Nanobody changes at an interface with H/ACA ribonucleoprotein complex subunit 2

Target, H/ACA ribonucleoprotein complex subunit 2 from Rhabditida: MGKRNVSESEMNESAVSANGELEAPTTEKDEYQTLCDLVNPIAQPLANRKLAKKLYKLIKKSSGNNKLLREGIKDVQKELRRNQKGICILAGNVSPIDVYSHIPGICEEKEIPYIYIPSREQLGLAVGHRRPSILIFIKPDASYQELYDELAEQLLHLTVEVN

Starting nanobody: EVQLVESGGGLVQPGGSLRLSCTASGMISSINAMGWYRQAPGNQRELAATIYSNGNTKYADSVKGRFTISRDKNTVYLQMNSLKPEDTAVYYCHLRDDIEGDVFINYWGQGTQVTVSS

In silico complex, binder last:
């Protein structure tokens, strides 16, 4: 349980950030916000826009090679069962989400970094096809090792703290 | 842990008004969005209204012009006017917190019932 409520000053972080009074929201921020509004209540942790961009870059670098990127519940479960190292990425707008809601628990047990992104449609596009994708597993590889390591470490720390 | 406490629901006649409020407490990092989602029996939870950190608002088409969302620090309000029977639902307060500038964590209230019936 952690921690006690420590301060109301955190509630006072100014949100008048970048776009105060501009009235013209950027299309990319508005689109991402809309996608995040539609995620299933249990889909967390959820990548914000900056992290999602890094994840999409990793997906693009690993796509096209099924030894590096595994897609779909059966293939991802096989990798997890084999104790393979990787990063698990789930789409948060799947209904019913119970189809793969057991995957985060397996990832936590096996210390596999995982994260939700908001849209199965965007995940499918990032993998390289038009059909939606709900779940992928990306293995480490020398061609993107630095990005992979950065994300894996970041996601593991976030998973420990939110759980 | 973050907690959301809702108030203001109840039973009201068609055409009436209600004002929902929700206060977030606990270890909040950086509020990205606060708002309300609603769920009628047999339906999926859907967005009713949200207000983002930059002050922009978004409403479901079905409530535009009748509902107004506003926020004061960690408290969000939903003024619901001209209520209709189809607004009957459990209304859940929602907070999307941006943790360390990397991930969103969504928090939900336990829900408050709004019933519009004569």
């Amino acid at each position: 349980m952690g921690k006690r409520n420590v301060s109301e000053s955190e509630m006072n972080e100014s949100a008048v950030s970048a776009n105060g009074e501009l009235e013209a929201p950027t299309t990319e921020k508005d689109e991402y916000q809309t996608l995040c509004d539609l995620v299933n209540p249990i889909a967390q942790p959820l990548a914000n826009r900056k992290l999602a961009k890094k994840l999409y870059k990793l997906i693009k670098k690993s796509s096209g090679n099924n030894k590096l990127l595994r897609e779909g519940i059966k293939d991802v479960q096989k990798e997890l069962r084999r104790n393979q190292k990787g990063i698990c990425i789930l789409a948060g707008n799947v209904s019913p989400i119970d189809v793969y809601s057991h995957i985060p628990g397996i990832c936590e047990e096996k210390e596999i970094p995982y994260i939700y992104i908001p849209s199965r449609e965007q995940l499918g596009l990032a993998v390289g096809h038009r059909r939606p994708s709900i779940l992928i597993f990306i293995k480490p590889d020398a061609s993107y090792q630095e990005l992979y390591d950065e994300l894996a470490e970041q996601l593991l720390h976030l998973t420990v703290e939110v759980n | 842990e973050v907690q959301l406490v809702e108030s203001g629901g109840g039973l009201v006649q068609p055409g009436g008004s209600l004002r929902l409020s929700c206060t977030a407490s606990g270890m909040i990092s950086s509020i990205n969005a606060m708002g309300w989602y609603r769920q009628a029996p047999g339906n999926q939870r859907e967005l009713a209204a949200t207000i983002y950190s930059n002050g922009n608002t978004k409403y479901a088409d079905s409530v535009k012009g009748r509902f107004t969302i506003s926020r004061d620090k960690n408290t969000v309000y939903l003024q619901m006017n001209s209520l209709k029977p189809e607004d009957t639902a459990v209304y859940y307060c929602h907070l999307r917190d941006d943790i360390e500038g990397d991930v969103f964590i969504n928090y939900w209230g336990q829900g408050t019932q709004v019933t519009v019936s004569s």

The site ran from a helix bearing target Gln33, Thr34, Cys36 and Asp37 into a loop spanning Pro41 to Asn48, with Gln154, Leu158 and Val162 alongside. The binder's CDR2 faced that helix, while CDR3 reached from the helix along the loop. Numbering is sequential along each chain and follows no antibody scheme. All structures and outcomes were computed, with none measured by experiment. Every change was made in the binder, on the best design so far.

1. With p.Arg96Met and p.Val103Ile, predicted affinity was much lower. Binder Arg96 had formed a salt bridge with target Asp37, hydrogen-bonded to Gln33 and packed on Cys36, while binder Val103 lay against target Leu158. The mutant could not be docked reliably. Methionine carries no charge, so losing the salt bridge was a plausible cause, though the two changes were not separated.

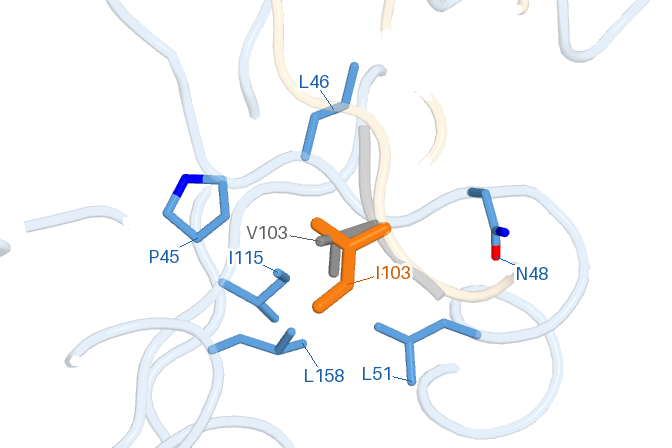
Overlay of p.Val103Ile near target Pro45, Leu46 and Leu158, with the old side chain gray, the new one orange and target residues blue. Dashes in these pictures mark polar contacts in a single prediction; only those that persist from model to model count as bonds in the text.

2. The pair p.Arg96Ile and p.Asp98Glu also lowered predicted affinity sharply. No dependable binding mode emerged. Isoleucine could not replace arginine's polar bonds, and the longer glutamate may have disturbed the hydrogen bond from binder Asp98 to target Asn48.

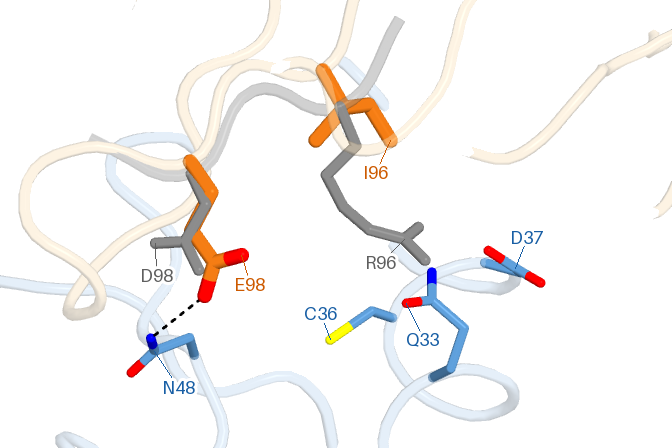
The changes p.Arg96Ile and p.Asp98Glu with target Gln33, Cys36, Asp37 and Asn48.

3. Predicted affinity was higher with p.Glu100Asp. Binder Glu100 had only grazed target Leu158 and Glu161. The shorter aspartate kept the negative charge but made no consistent contact, and the binder shifted on the target. The contacts did not explain the gain. This mutant became the best design so far.

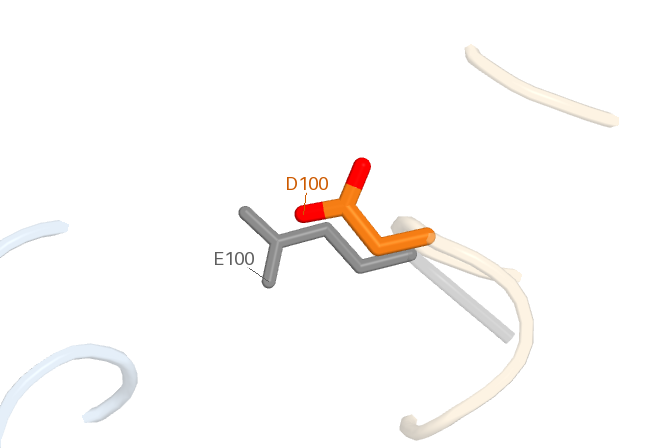
Overlay of p.Glu100Asp, with no target residue near enough to be drawn.

4. On its own, p.Arg96Tyr gave a much lower predicted affinity. The mutant's placement on the target was uncertain. This single change showed that Arg96 mattered in itself. Tyrosine is large and can hydrogen-bond, so the missing feature was probably a flexible, positive side chain able to pair with target Asp37.

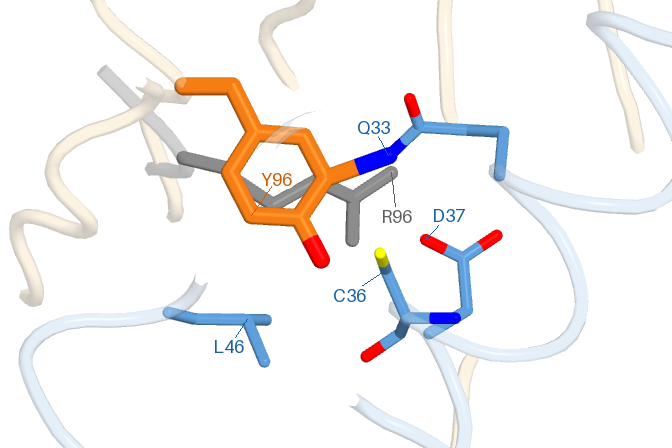
The change p.Arg96Tyr with target Gln33, Cys36, Asp37 and Leu46.

5. Combining p.Tyr52Gln with p.Arg96Leu left predicted affinity far lower. Binder Tyr52 had packed on target Gln33 and hydrogen-bonded to Asp37, so both changes struck the same patch of helix. No reliable complex was modelled. Losing Arg96 could have been enough, leaving the effect of Gln52 unknown.

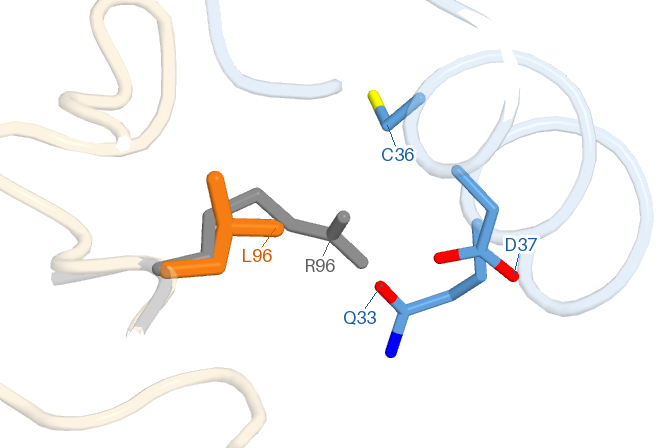
Overlay of p.Arg96Leu beside target Gln33, Cys36 and Asp37.

6. The mutant carrying p.Asn56Thr and p.Ile105Thr had lower predicted affinity. Neither residue at binder position 56 held a lasting contact. Binder Ile105 had packed on target Pro45, whereas the smaller, more polar threonine only brushed Gln44, and the binder moved. Lost hydrophobic cover over the proline seemed the likelier cause.

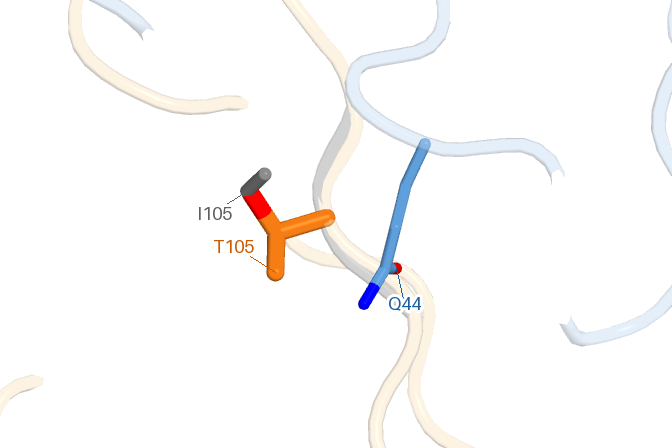
Overlay of p.Ile105Thr beside target Gln44.

7. After p.Tyr52Arg and p.Arg96His, predicted affinity was much lower. The model found no convincing arrangement to replace the one in which binder Tyr52 and Arg96 both engaged target Asp37. Histidine is shorter than arginine and mostly neutral, and an arginine at position 52 apparently could not compensate.

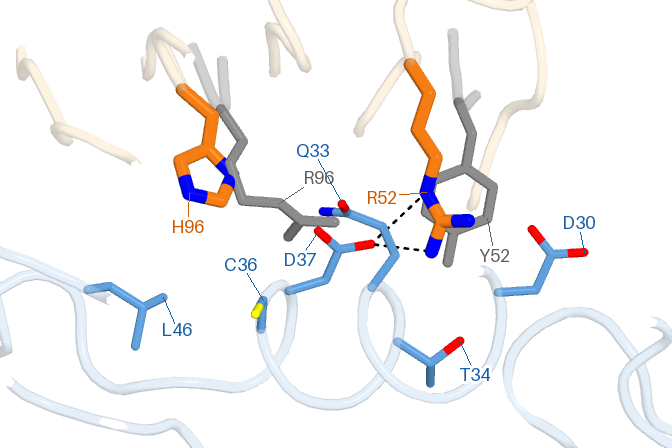
The changes p.Arg96His and p.Tyr52Arg with target Asp30, Gln33, Thr34, Cys36, Asp37 and Leu46.

8. Together, p.Asp102Thr and p.Asn106His raised predicted affinity. Binder Thr102 kept the backbone-to-backbone hydrogen bond with target Asn48 but lost aspartate's bond to Gln154. Binder His106 preserved its position's backbone bond to target Gln44, and binder Val103 gained packing on target Pro45. A closer CDR3 fit may have helped, though neither change could be credited alone. Both were carried forward.

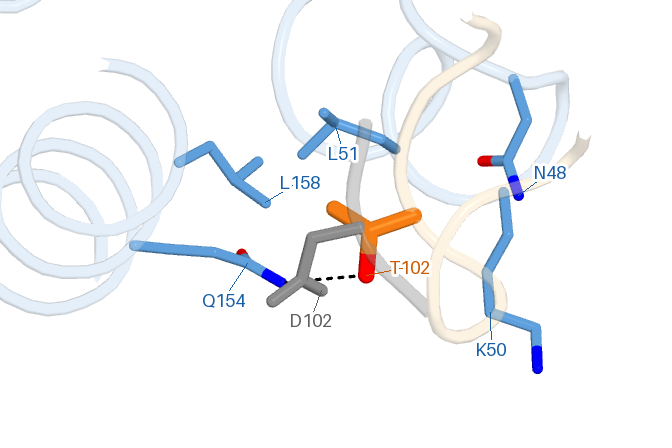
The change p.Asp102Thr with target Asn48, Lys50, Leu51, Gln154 and Leu158.

9. Predicted affinity was far lower with p.Asn54Asp and p.Thr102Asp. Binder position 54 had no stable contact before or after, and Asp102 restored the bond to target Gln154. The binder shifted, with new hydrogen bonds from its Gly101 backbone to target Lys50 and from its His106 to the target Ala43 backbone. These gains did not explain the drop. Adding negative charge near an acidic target surface was one possible cause.

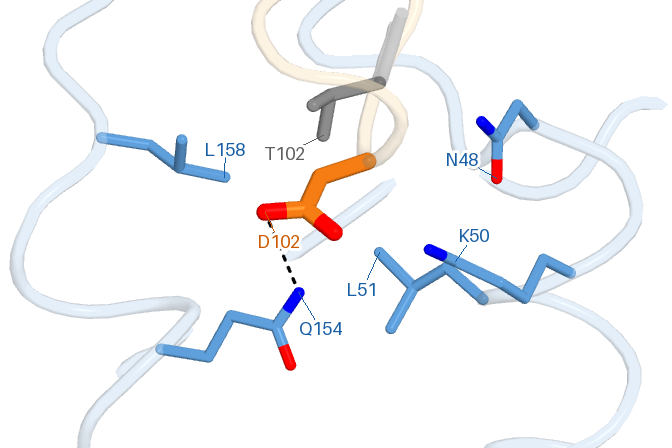
The change p.Thr102Asp with target Asn48, Lys50, Leu51, Gln154 and Leu158.

10. Introducing p.Asn56Phe and p.Val103Leu lowered predicted affinity. Binder Asn56 had skimmed target Ala15, Leu22 and Asp30, while phenylalanine packed on Ala24. Binder Leu103 kept target Pro45 and Leu158 but traded Leu46 for Ile115. The binder moved, and its Arg45 settled on target Pro41. The larger side chains may have displaced a better fit, but the contacts gave no clear reason.

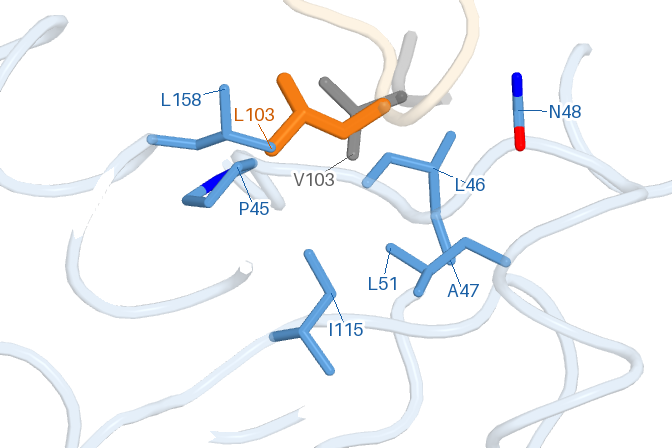
The change p.Val103Leu with target Pro45, Leu46, Ile115 and Leu158.

11. With p.Tyr52His and p.Gly101Ala, predicted affinity was essentially unchanged. Binder His52, another ring able to hydrogen-bond, reproduced tyrosine's packing on target Gln33 and Asp37 and its bond to Asp37. Binder Ala101 kept the backbone bond to target Asn48. Binder Lys58 gained packing on target Thr34, and binder Arg96 a bond to the target Cys36 backbone, without net benefit. Neither change was kept.

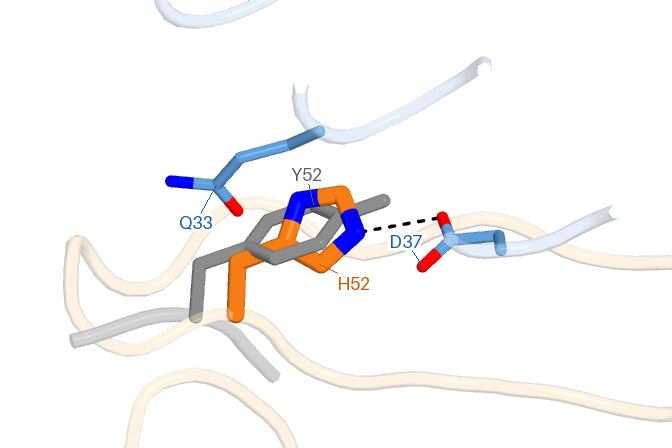
The change p.Tyr52His with target Gln33 and Asp37.

12. The changes p.Asn56Asp and p.Phe104Ala made predicted affinity much lower. Binder Phe104 had packed on target Cys36, Leu46 and Asn48, bridging helix and loop, with a backbone-to-backbone bond to Leu46. The mutant had no trustworthy placement. Alanine probably left that space unfilled, although Asp56 also added negative charge near target Asp30.

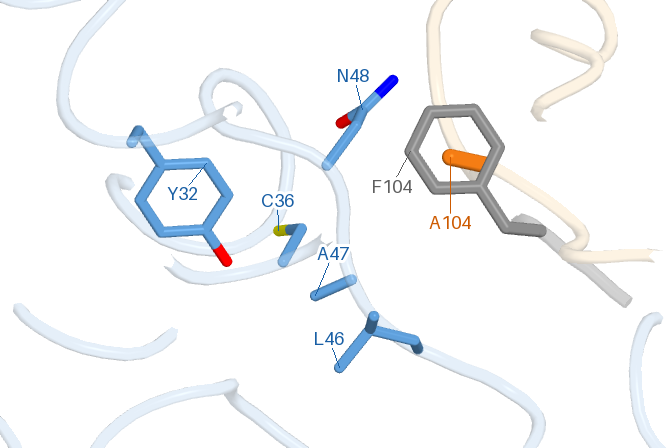
The change p.Phe104Ala with target Tyr32, Cys36, Leu46, Ala47 and Asn48.

13. A much lower predicted affinity followed p.Phe104Thr and p.Ile105Trp. Binder Thr104 retained the backbone bond to target Leu46 but none of the ring's packing. Binder Trp105 still covered target Gln44 and Pro45, exchanging Val162 for Val160, and binder His106 gained a bond to the target Ala43 backbone. Backbone pairing and neighboring bulk apparently could not replace the phenyl ring.

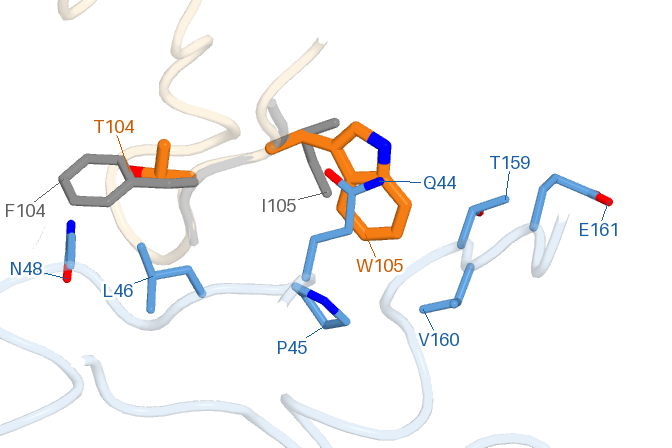
The changes p.Phe104Thr and p.Ile105Trp with target Gln44, Pro45, Leu46, Asn48 and Val160.

14. For p.Phe104Lys alone, predicted affinity was far lower. No well-defined complex was obtained, which confirmed the importance of binder Phe104. Lysine lacks a flat ring and would bring a charge against target Cys36 and Leu46. Like alanine and threonine, it presumably could not supply the hydrophobic packing.

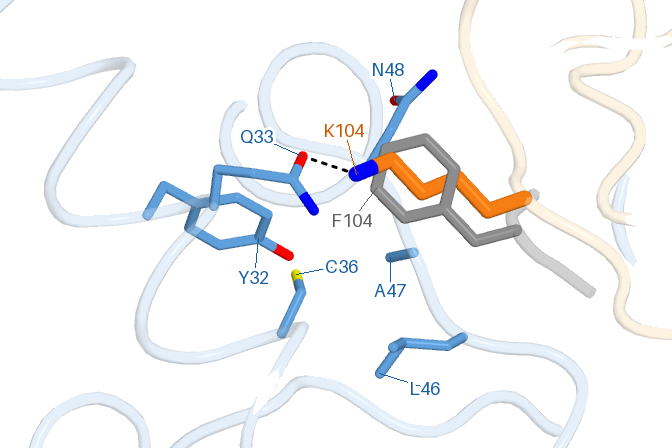
The change p.Phe104Lys with target Tyr32, Cys36, Leu46 and Asn48.

15. Predicted affinity was higher with p.Lys58Arg and p.Val103Ile. Binder Arg58 kept lysine's salt bridge with target Asp37, and also packed on Thr34 and hydrogen-bonded to its backbone. Binder Ile103 held target Pro45 and Leu158 but no longer Leu46. The binder shifted, and its Asp98 lost the bond to target Asn48. Arginine's broader charged group plausibly helped, though it was not tested alone. Both changes were kept, and the tolerance of Ile103 pointed to Met96 as the problem in mutant 1.

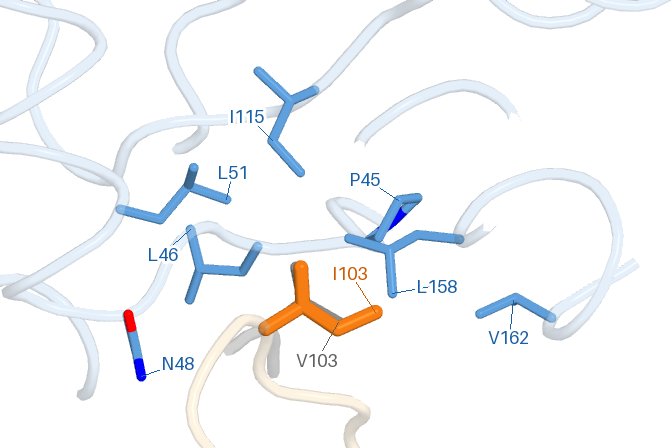
The change p.Val103Ile with target Pro45, Leu46, Leu158 and Val162.

16. The single change p.Arg58Phe gave a much lower predicted affinity. Binder Phe58 made no persistent contact, forfeiting the salt bridge with target Asp37 and the interactions with Thr34. The bond from binder Asp98 to target Asn48 returned but did not compensate. This position appeared to need a long, positive side chain.

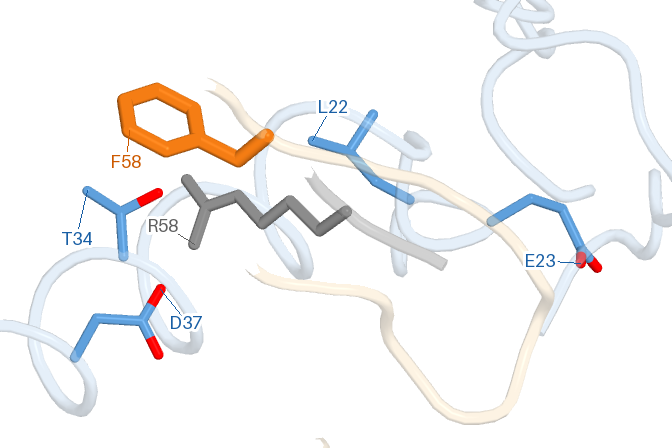
The change p.Arg58Phe with target Leu22, Glu23, Thr34 and Asp37.

The best design overall was mutant 15, which carried p.Lys58Arg, p.Glu100Asp, p.Asp102Thr, p.Val103Ile and p.Asn106His. Its interface was modelled with confidence, and its predicted affinity was much higher than that of the starting nanobody.

Final nanobody: EVQLVESGGGLVQPGGSLRLSCTASGMISSINAMGWYRQAPGNQRELAATIYSNGNTRYADSVKGRFTISRDKNTVYLQMNSLKPEDTAVYYCHLRDDIDGTIFIHYWGQGTQVTVSS

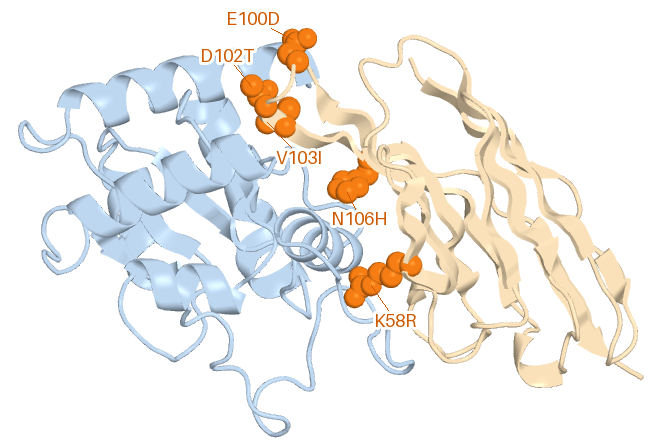
The whole final complex, with the target pale blue, the binder pale orange and side chains differing from the start as orange spheres.

The predictions favored a binder that surrounded target Asp37 with positive and hydrogen-bonding groups: Arg96, arginine or lysine at 58, and tyrosine or histidine at 52. They also favored Phe104 packed between target Cys36, Leu46 and Asn48. On either side, branched hydrophobic residues suited the surface, with isoleucine or valine at binder position 103 against target Pro45 and Leu158, and Ile105 over Pro45 and Val162.

Binder positions 101, 102 and 106 held the target loop through their backbones and accepted some side-chain variation. Extra contacts alone did not ensure higher predicted affinity, and the best design still had Asp100 near the like-charged target Glu161. The predictions argued most strongly against removing the positive charge at binder position 58 or 96, or replacing Phe104 with a small or charged residue. Less certainly, because they came in pairs, they argued against Thr105, Leu103 and added acidic residues in CDR2.